# Antibody changes against a tetratricopeptide repeat protein

The binder, an antibody Fv, covers a helical surface and neighbouring loops on a tetratricopeptide repeat-containing protein from Bradyrhizobium yuanmingense. All structures and binding effects described here are computed predictions, not measurements.

Target: MLSPRDPFNYNAMLGLALAYHNAGKHADAAEWADKAVRAFPPFFFVGLGQAILCYVGAGRMDDARRLMTECLRQAPQWSRSTAVPPPWVSSPQLGAELMEAFVKAGLPD

Starting design: VH: QVQLQQSGAELARPGASVKLSCKASGYTSKNQFINWVKQRTGQGLEWIGEILVYTGEAYYNEKFKGKATLTADKSSSTAYMQLSSLTSEDSAVYFCTRLDPVGGGGPGAFVYWGQGTLVTVSA VL: QAVVTQESALTTSPGETVTLTCRSSTGAITENYFVNWVQEKPDHLFTGLIGGTSNRIPGVPARFSGSLIGDKAALTITGAQTEDEAIYFCALGFILSWVFGGGTKLTVL

Co-folded model of the target and the binder:
Amino acid sequence: MLSPRDPFNYNAMLGLALAYHNAGKHADAAEWADKAVRAFPPFFFVGLGQAILCYVGAGRMDDARRLMTECLRQAPQWSRSTAVPPPWVSSPQLGAELMEAFVKAGLPD
Amino acid sequence: QVQLQQSGAELARPGASVKLSCKASGYTSKNQFINWVKQRTGQGLEWIGEILVYTGEAYYNEKFKGKATLTADKSSSTAYMQLSSLTSEDSAVYFCTRLDPVGGGGPGAFVYWGQGTLVTVSA
Amino acid sequence: QAVVTQESALTTSPGETVTLTCRSSTGAITENYFVNWVQEKPDHLFTGLIGGTSNRIPGVPARFSGSLIGDKAALTITGAQTEDEAIYFCALGFILSWVFGGGTKLTVL
């Protein structure tokens, strides 16, 4: 369990969230996503997208929509027609899962 | 040319509510973020909250939760702010402003500002 | 809660370069804050100047520039003019929120 003084930064917390998500441990993934999001710098677009995936996987849809709103604030032209899987996504399956999560979270047409 | 037209001045008694409007006219984008700001005479600005007009999702400064309620009508590009349980501390000029893209990233800039709506709360 | 601090007042003369600063209680201001600069002239006339820390809004005179200096955000007016006498606010972006500074009254004599 990380504490407020733990040297782990938001990247490490997000890494744990994704690991739990990939293992199907969605409640744990969402808990670590909560910690990571509280520690994000003001702009961390990639991290917001990854946290949305974890929240959608956990059925935490209000949290997913909240973060999608921030994504749209940071990228007002972002839409389903302009969205592409991020460069760090190494498989078509992960890319599809991520895009589906964004649509569920409210990525507009 | 984008313009933000705010509703007229409000005179209210303590305990009442008022609802202010902010209508965007001219070209508008789908992802409109309307922000509300309070300014008391001779004082700085306080951010109240913002609303994404397209979805109706609103987010608030903690200080204004329970005081301000933001809503929107996307078909008319109009944002609303209701101030409830008015006290003399709510007497101020209230501005709406829209975030617009500037440059290649980030949430944008407060490019366009409404003319302000004076709210006066008196016994 | 973050507190954003600005000089309360500054005085300059026509033709001089003046720099207004903006500091956050949360630490050093980085590009991730999406710093905005806004000008208020008499009769509540608000005009946006800078967004995204350094991006001049179209139509704003070239003498206005935004930057980061040390751990602060800065608005520099190169060759100040008498019409630049105004109150200047900075605003820092956080996830789904903004914090305005107290404003700097600039006098041009």

Numbering is sequential along each chain. Each variant is made from, and compared with, the working design, the best so far.

## Variant 1

The changes are light-chain p.Tyr33Phe + p.Leu96Tyr. Tyr33 (CDR-L1) rests against target Pro42, while Leu96 (CDR-L3) contacts target Arg66, Thr69 and Glu70, its backbone hydrogen-bonding to Glu70.

The modelled interaction gets weaker, with no reliable binding geometry. Either the lost hydroxyl or the bulkier ring could be responsible.

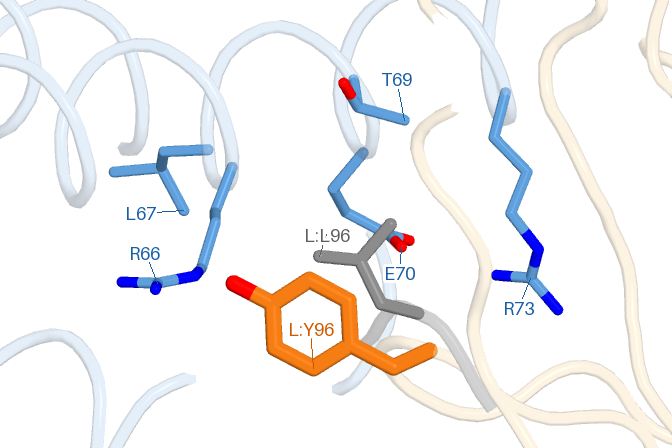
Light-chain p.Leu96Tyr near target Arg66, Thr69 and Glu70, with the old side chain gray, the new orange and the target blue. In every panel, a dashed line is a polar contact in that particular model; the discussion ignores those that don't recur across predictions.

## Variant 2

Heavy-chain p.Phe33Pro replaces a CDR-H1 ring lying across target Thr69, Leu72 and Arg73.

The predicted effect is negative, and the antibody's placement is uncertain. Proline probably cannot cover the same surface.

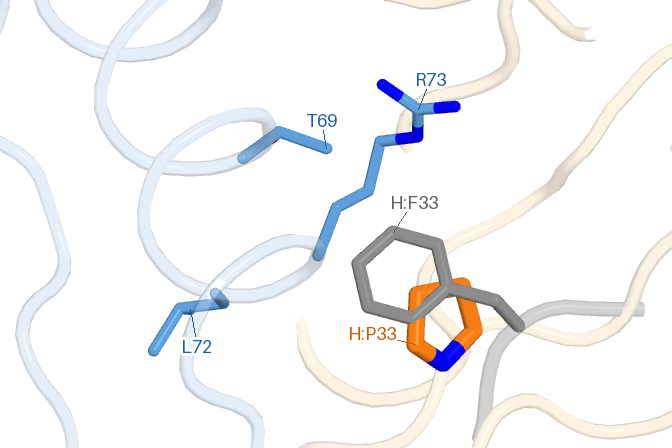
Heavy-chain p.Phe33Pro with target Thr69, Leu72 and Arg73.

## Variant 3

Heavy-chain p.Leu99Gly + light-chain p.Trp98Gly removes side chains in CDR-H3 and CDR-L3 that graze target Arg73.

A weaker modelled interaction follows, without a dependable arrangement. These residues may enclose the arginine or support their loops.

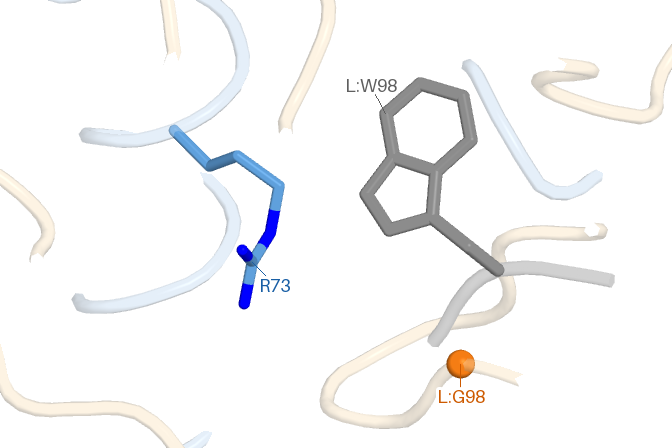
Light-chain p.Trp98Gly beside target Arg73.

## Variant 4

Light-chain p.Ile95Asn alters a CDR-L3 residue that sits against target Glu70.

The predicted effect is negative, and no trustworthy complex emerges. A polar amide may be a poor substitute for isoleucine's hydrophobic bulk.

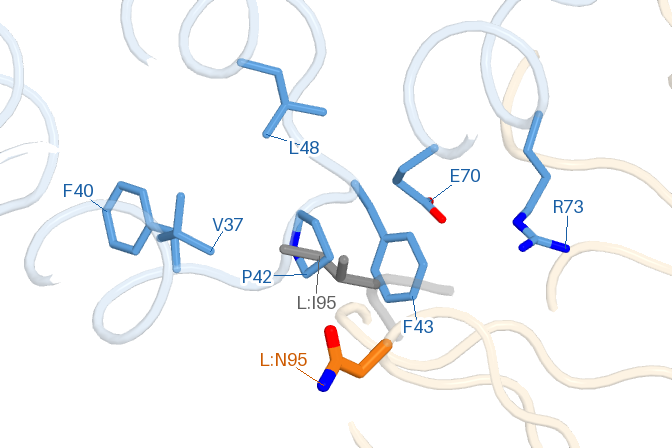
Light-chain p.Ile95Asn among target Phe43, Glu70 and Arg73.

## Variant 5

Heavy-chain p.Phe33Ile + light-chain p.Leu96Glu changes both the ring over target Thr69, Leu72 and Arg73 and the leucine on target Arg66, Thr69 and Glu70.

The modelled interaction weakens, leaving the geometry unresolved. Isoleucine lacks a flat face and glutamate could repel Glu70, but their effects cannot be separated.

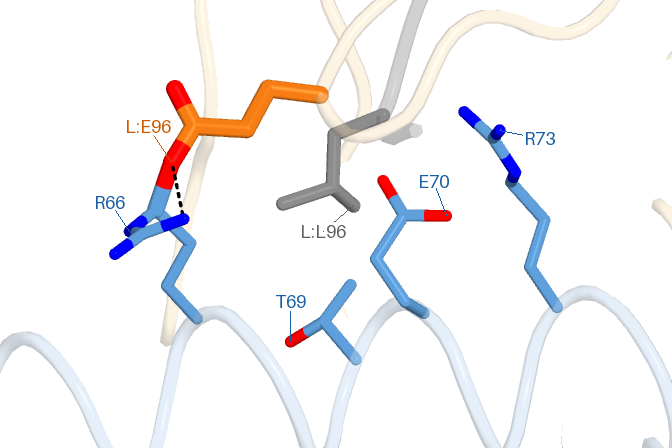
Light-chain p.Leu96Glu near target Arg66, Thr69 and Glu70.

## Variant 6

This variant is heavy-chain p.Gly108Glu + light-chain p.Phe94Trp. Gly108 (CDR-H3) brushes target Arg73, to which the backbone of Phe94 (CDR-L3) hydrogen-bonds.

The pair has a negative predicted effect and cannot be placed with confidence. Either larger residue might disturb the loops around the arginine.

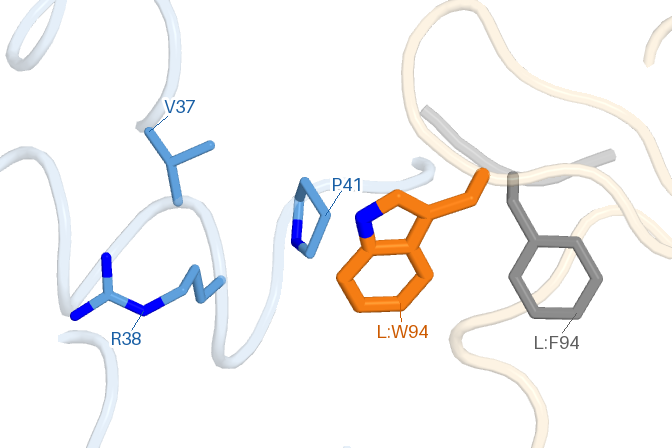
Light-chain p.Phe94Trp with target Val37, Arg38 and Pro41.

## Variant 7

In heavy-chain p.Gly106Glu + light-chain p.Asn32Arg, the CDR-H3 glycine starts at the fringe of target Gln74 and Pro76, and the CDR-L1 asparagine against target Pro41, Pro42 and Phe43.

The modelled interaction is about the same, so the working design stays. The glutamate meets Pro76, and the arginine trades the loop contacts for a hydrogen bond to target Tyr10. Gains and losses may cancel.

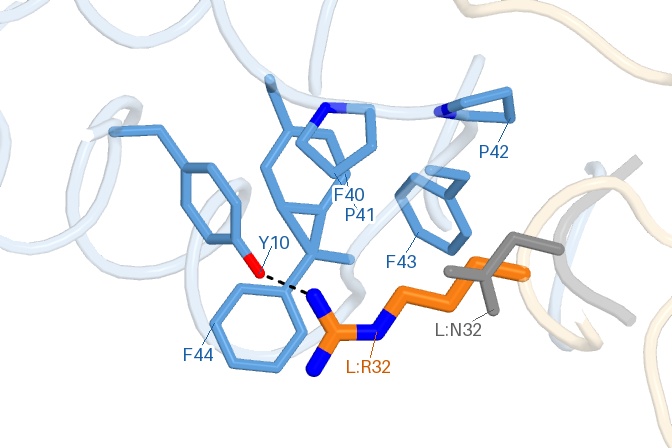
Light-chain p.Asn32Arg near target Tyr10, Pro41, Pro42 and Phe43.

## Variant 8

Heavy-chain p.Leu99Asp + light-chain p.Leu96Trp replaces the leucine skimming target Arg73 and the one against target Arg66, Thr69 and Glu70.

The predicted effect is negative, with no settled orientation. Aspartate may be costly to bury, or tryptophan too large.

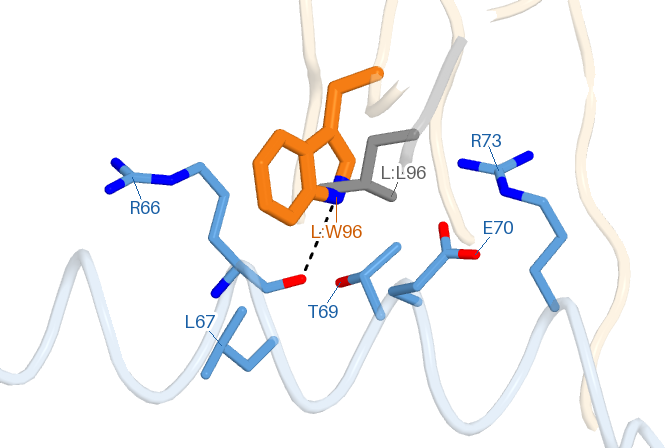
Light-chain p.Leu96Trp near target Arg66, Thr69 and Glu70.

## Variant 9

Heavy-chain p.Phe33Leu puts an aliphatic side chain where the ring covers target Thr69, Leu72 and Arg73.

The modelled interaction is weaker and its geometry doubtful. Together with the proline result, this suggests that nonpolar character is insufficient and the ring's size or flatness matters.

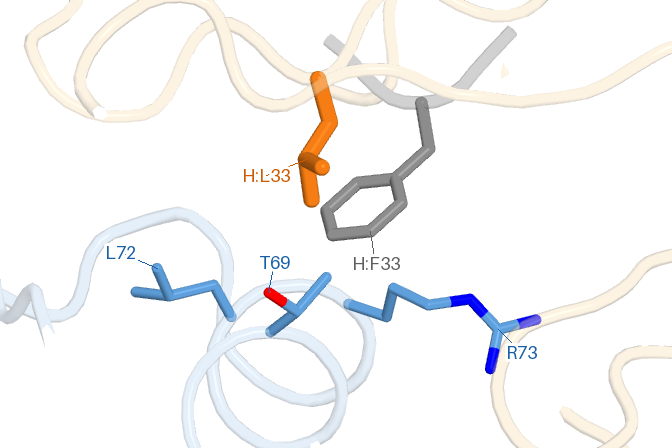
Heavy-chain p.Phe33Leu with target Thr69, Leu72 and Arg73.

## Variant 10

Heavy-chain p.Pro107Ile changes a CDR-H3 residue in marginal contact with target Gln74.

The modelled interaction gets much stronger, and this becomes the working design. Ile107 only brushes target Gln74 and Pro76, while heavy-chain Pro101 loses contact with Pro76. These contacts do not explain the gain; removing proline may let the loop settle differently.

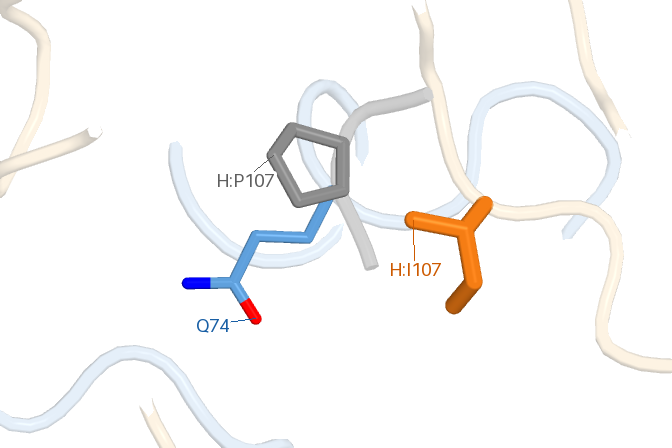
Heavy-chain p.Pro107Ile near target Gln74, with the old binder laid onto the new pose.

## Variant 11

Light-chain p.Thr26Glu alters a CDR-L1 residue whose backbone hydrogen-bonds to target Arg5.

The predicted effect is roughly neutral, and the change is dropped. The same bond remains, probably because it does not depend on the side chain.

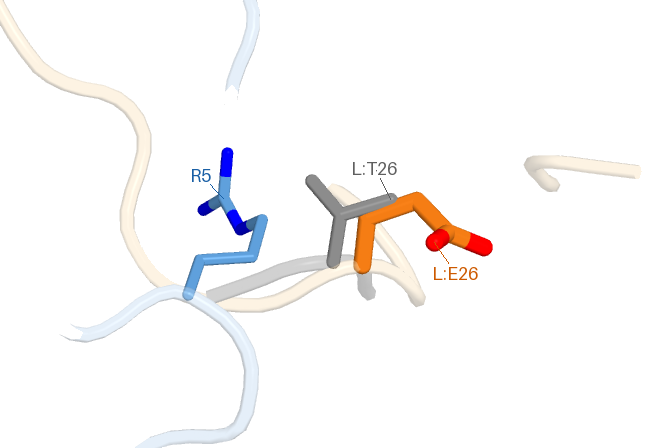
Light-chain p.Thr26Glu beside target Arg5.

## Variant 12

The changes are heavy-chain p.Ser29Thr + p.Ile107Thr. Ser29 (CDR-H1) hydrogen-bonds to the backbone of target Pro76, and Ile107 lightly touches target Gln74 and Pro76.

The modelled interaction weakens. Thr29 makes no lasting contact, while Thr107 keeps the light ones. The cost could come from the missing bond or from reduced hydrophobicity at 107.

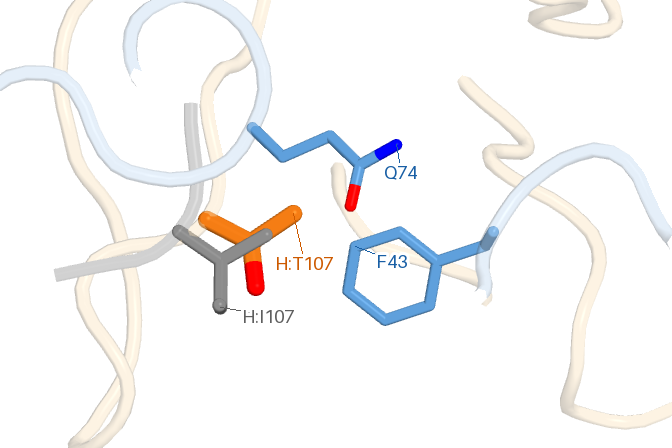
Heavy-chain p.Ile107Thr near target Phe43 and Gln74.

## Variant 13

This variant combines heavy-chain p.Tyr54Arg + light-chain p.Phe34Met. Tyr54 (CDR-H2) has no consistent target contact, and Phe34 (CDR-L1) lies against target Gln74.

The predicted effect is positive, and both changes enter the working design. Arg54 reaches target Pro108 and hydrogen-bonds to the backbone of target Gly106, while Met34 meets target Phe43 as well as Gln74. Heavy-chain Lys30 gains a hydrogen bond to the backbone of target Asp109, and light-chain Tyr33 regains target Pro42, though light-chain Ile95 loses target Glu70. Arginine's reach and methionine's flexibility could each contribute.

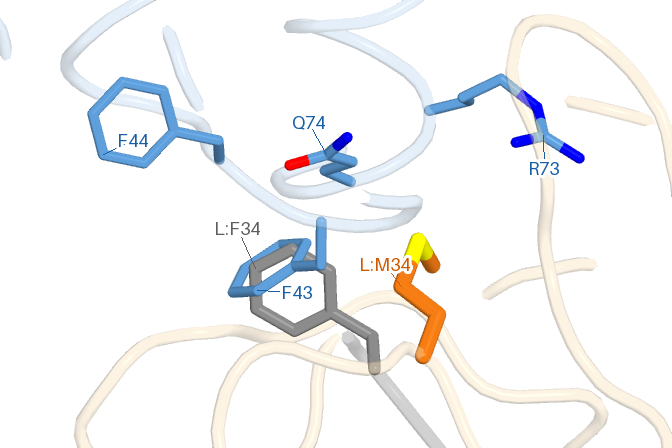
Light-chain p.Phe34Met near target Phe43 and Gln74.

## Variant 14

Heavy-chain p.Glu57Asp + p.Phe110Leu shrinks a CDR-H2 residue grazing target Arg65 and a CDR-H3 residue with no regular target contact.

A stronger modelled interaction makes this the working design. Asp57 skims target Arg65 and Thr69, and Leu110 remains off the interface. Heavy-chain Pro101 recovers target Pro76. Light-chain Asn32 meets target Pro41 and exchanges its packing with target Phe43 for a backbone-to-backbone hydrogen bond. The benefit seems indirect and cannot be assigned to either change.

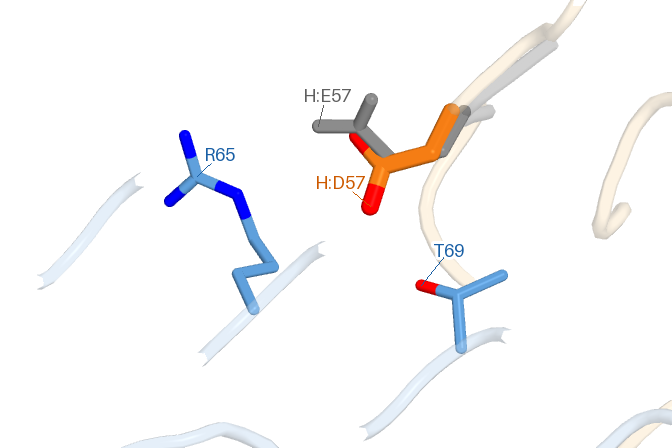
Heavy-chain p.Glu57Asp near target Arg65 and Thr69.

## Variant 15

Heavy-chain p.Phe33Glu substitutes an acid for the ring over target Thr69, Leu72 and Arg73.

The predicted effect is negative. Glu33 touches Arg73 and hydrogen-bonds to its backbone but abandons Thr69 and Leu72. Among other shifts, heavy-chain Tyr59 loses its hydrogen bond to Thr69, and heavy-chain Ile107 loses a contact it had acquired with target Phe43. The new bond apparently cannot replace the ring's coverage.

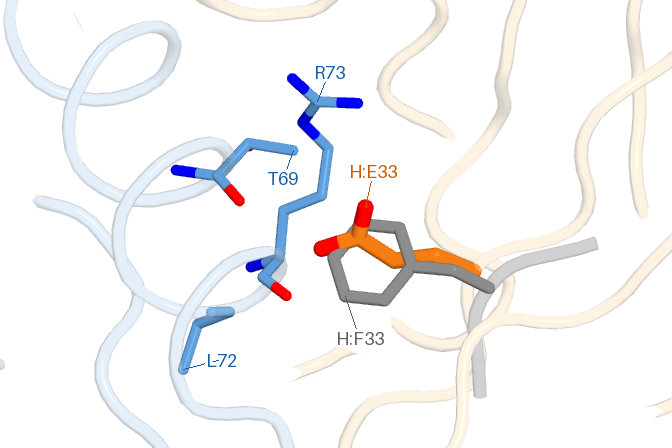
Heavy-chain p.Phe33Glu with target Thr69, Leu72 and Arg73.

## Variant 16

The changes are light-chain p.Phe94Val + p.Leu96Lys. Phe94 now touches target Pro42, and Leu96 lies on target Arg66, Thr69 and Glu70. Their backbones hydrogen-bond to target Arg73 and Glu70, respectively.

The modelled interaction gets much weaker. Both bonds survive and Val94 keeps Pro42, but Lys96 loses its packing with Thr69 and Glu70 and brings positive charge close to Arg66. Repulsion and lost packing are plausible causes, though the smaller valine may contribute.

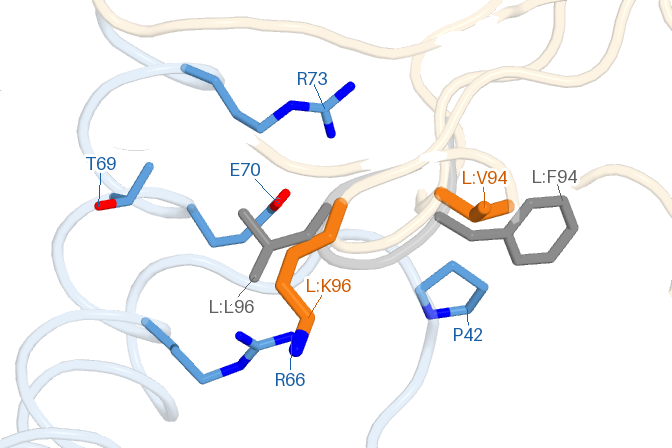
Light-chain p.Phe94Val + p.Leu96Lys near target Pro42, Arg66, Glu70 and Arg73.

## The resulting design

Variant 14 is the best overall, carrying heavy-chain p.Tyr54Arg + p.Glu57Asp + p.Pro107Ile + p.Phe110Leu and light-chain p.Phe34Met. Its modelled interaction is far stronger than the starting design's, and its interface is confidently predicted.

Final design: VH: QVQLQQSGAELARPGASVKLSCKASGYTSKNQFINWVKQRTGQGLEWIGEILVRTGDAYYNEKFKGKATLTADKSSSTAYMQLSSLTSEDSAVYFCTRLDPVGGGGIGALVYWGQGTLVTVSA VL: QAVVTQESALTTSPGETVTLTCRSSTGAITENYMVNWVQEKPDHLFTGLIGGTSNRIPGVPARFSGSLIGDKAALTITGAQTEDEAIYFCALGFILSWVFGGGTKLTVL

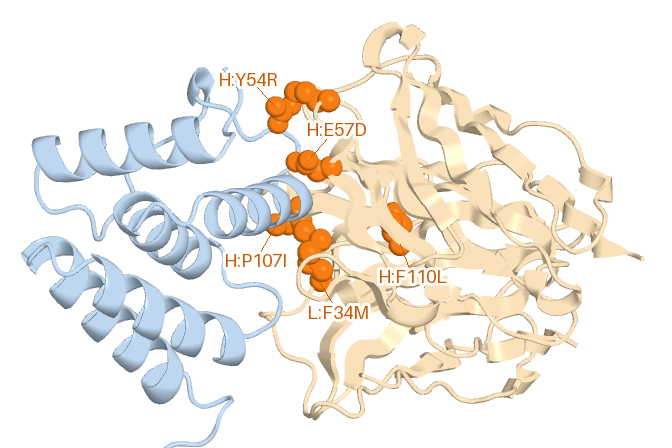
The final complex, with the target pale blue, the binder pale orange and side chains that differ from the start as orange spheres.

## What this target wants

The predictions favor enclosing target Arg73, with heavy-chain Glu50 supplying a salt bridge, heavy-chain Leu99 and light-chain Trp98 nonpolar walls, and the CDR-L3 backbone hydrogen bonds. Along the same helix, they favor an aromatic ring at heavy-chain 33, heavy-chain Tyr59 bonding to target Thr69, and aliphatic light-chain Ile95 and Leu96 against target Glu70.

Around this core, the favored design sets hydrophobic heavy-chain Ile107 and light-chain Met34 against target Phe43. Polar heavy-chain Asn31 and Lys30 bond to the target backbone at Pro76 and Asp109, respectively, and the long heavy-chain Arg54 reaches target Pro108. Of the retained changes, only p.Pro107Ile is tested alone.

The predictions argue against losing the heavy-chain Phe33 ring, making light-chain 95 polar or restoring proline at heavy-chain 107. Charged or aromatic residues at light-chain 96 also look unfavorable, especially a positive charge near target Arg66, although each appears only alongside another change.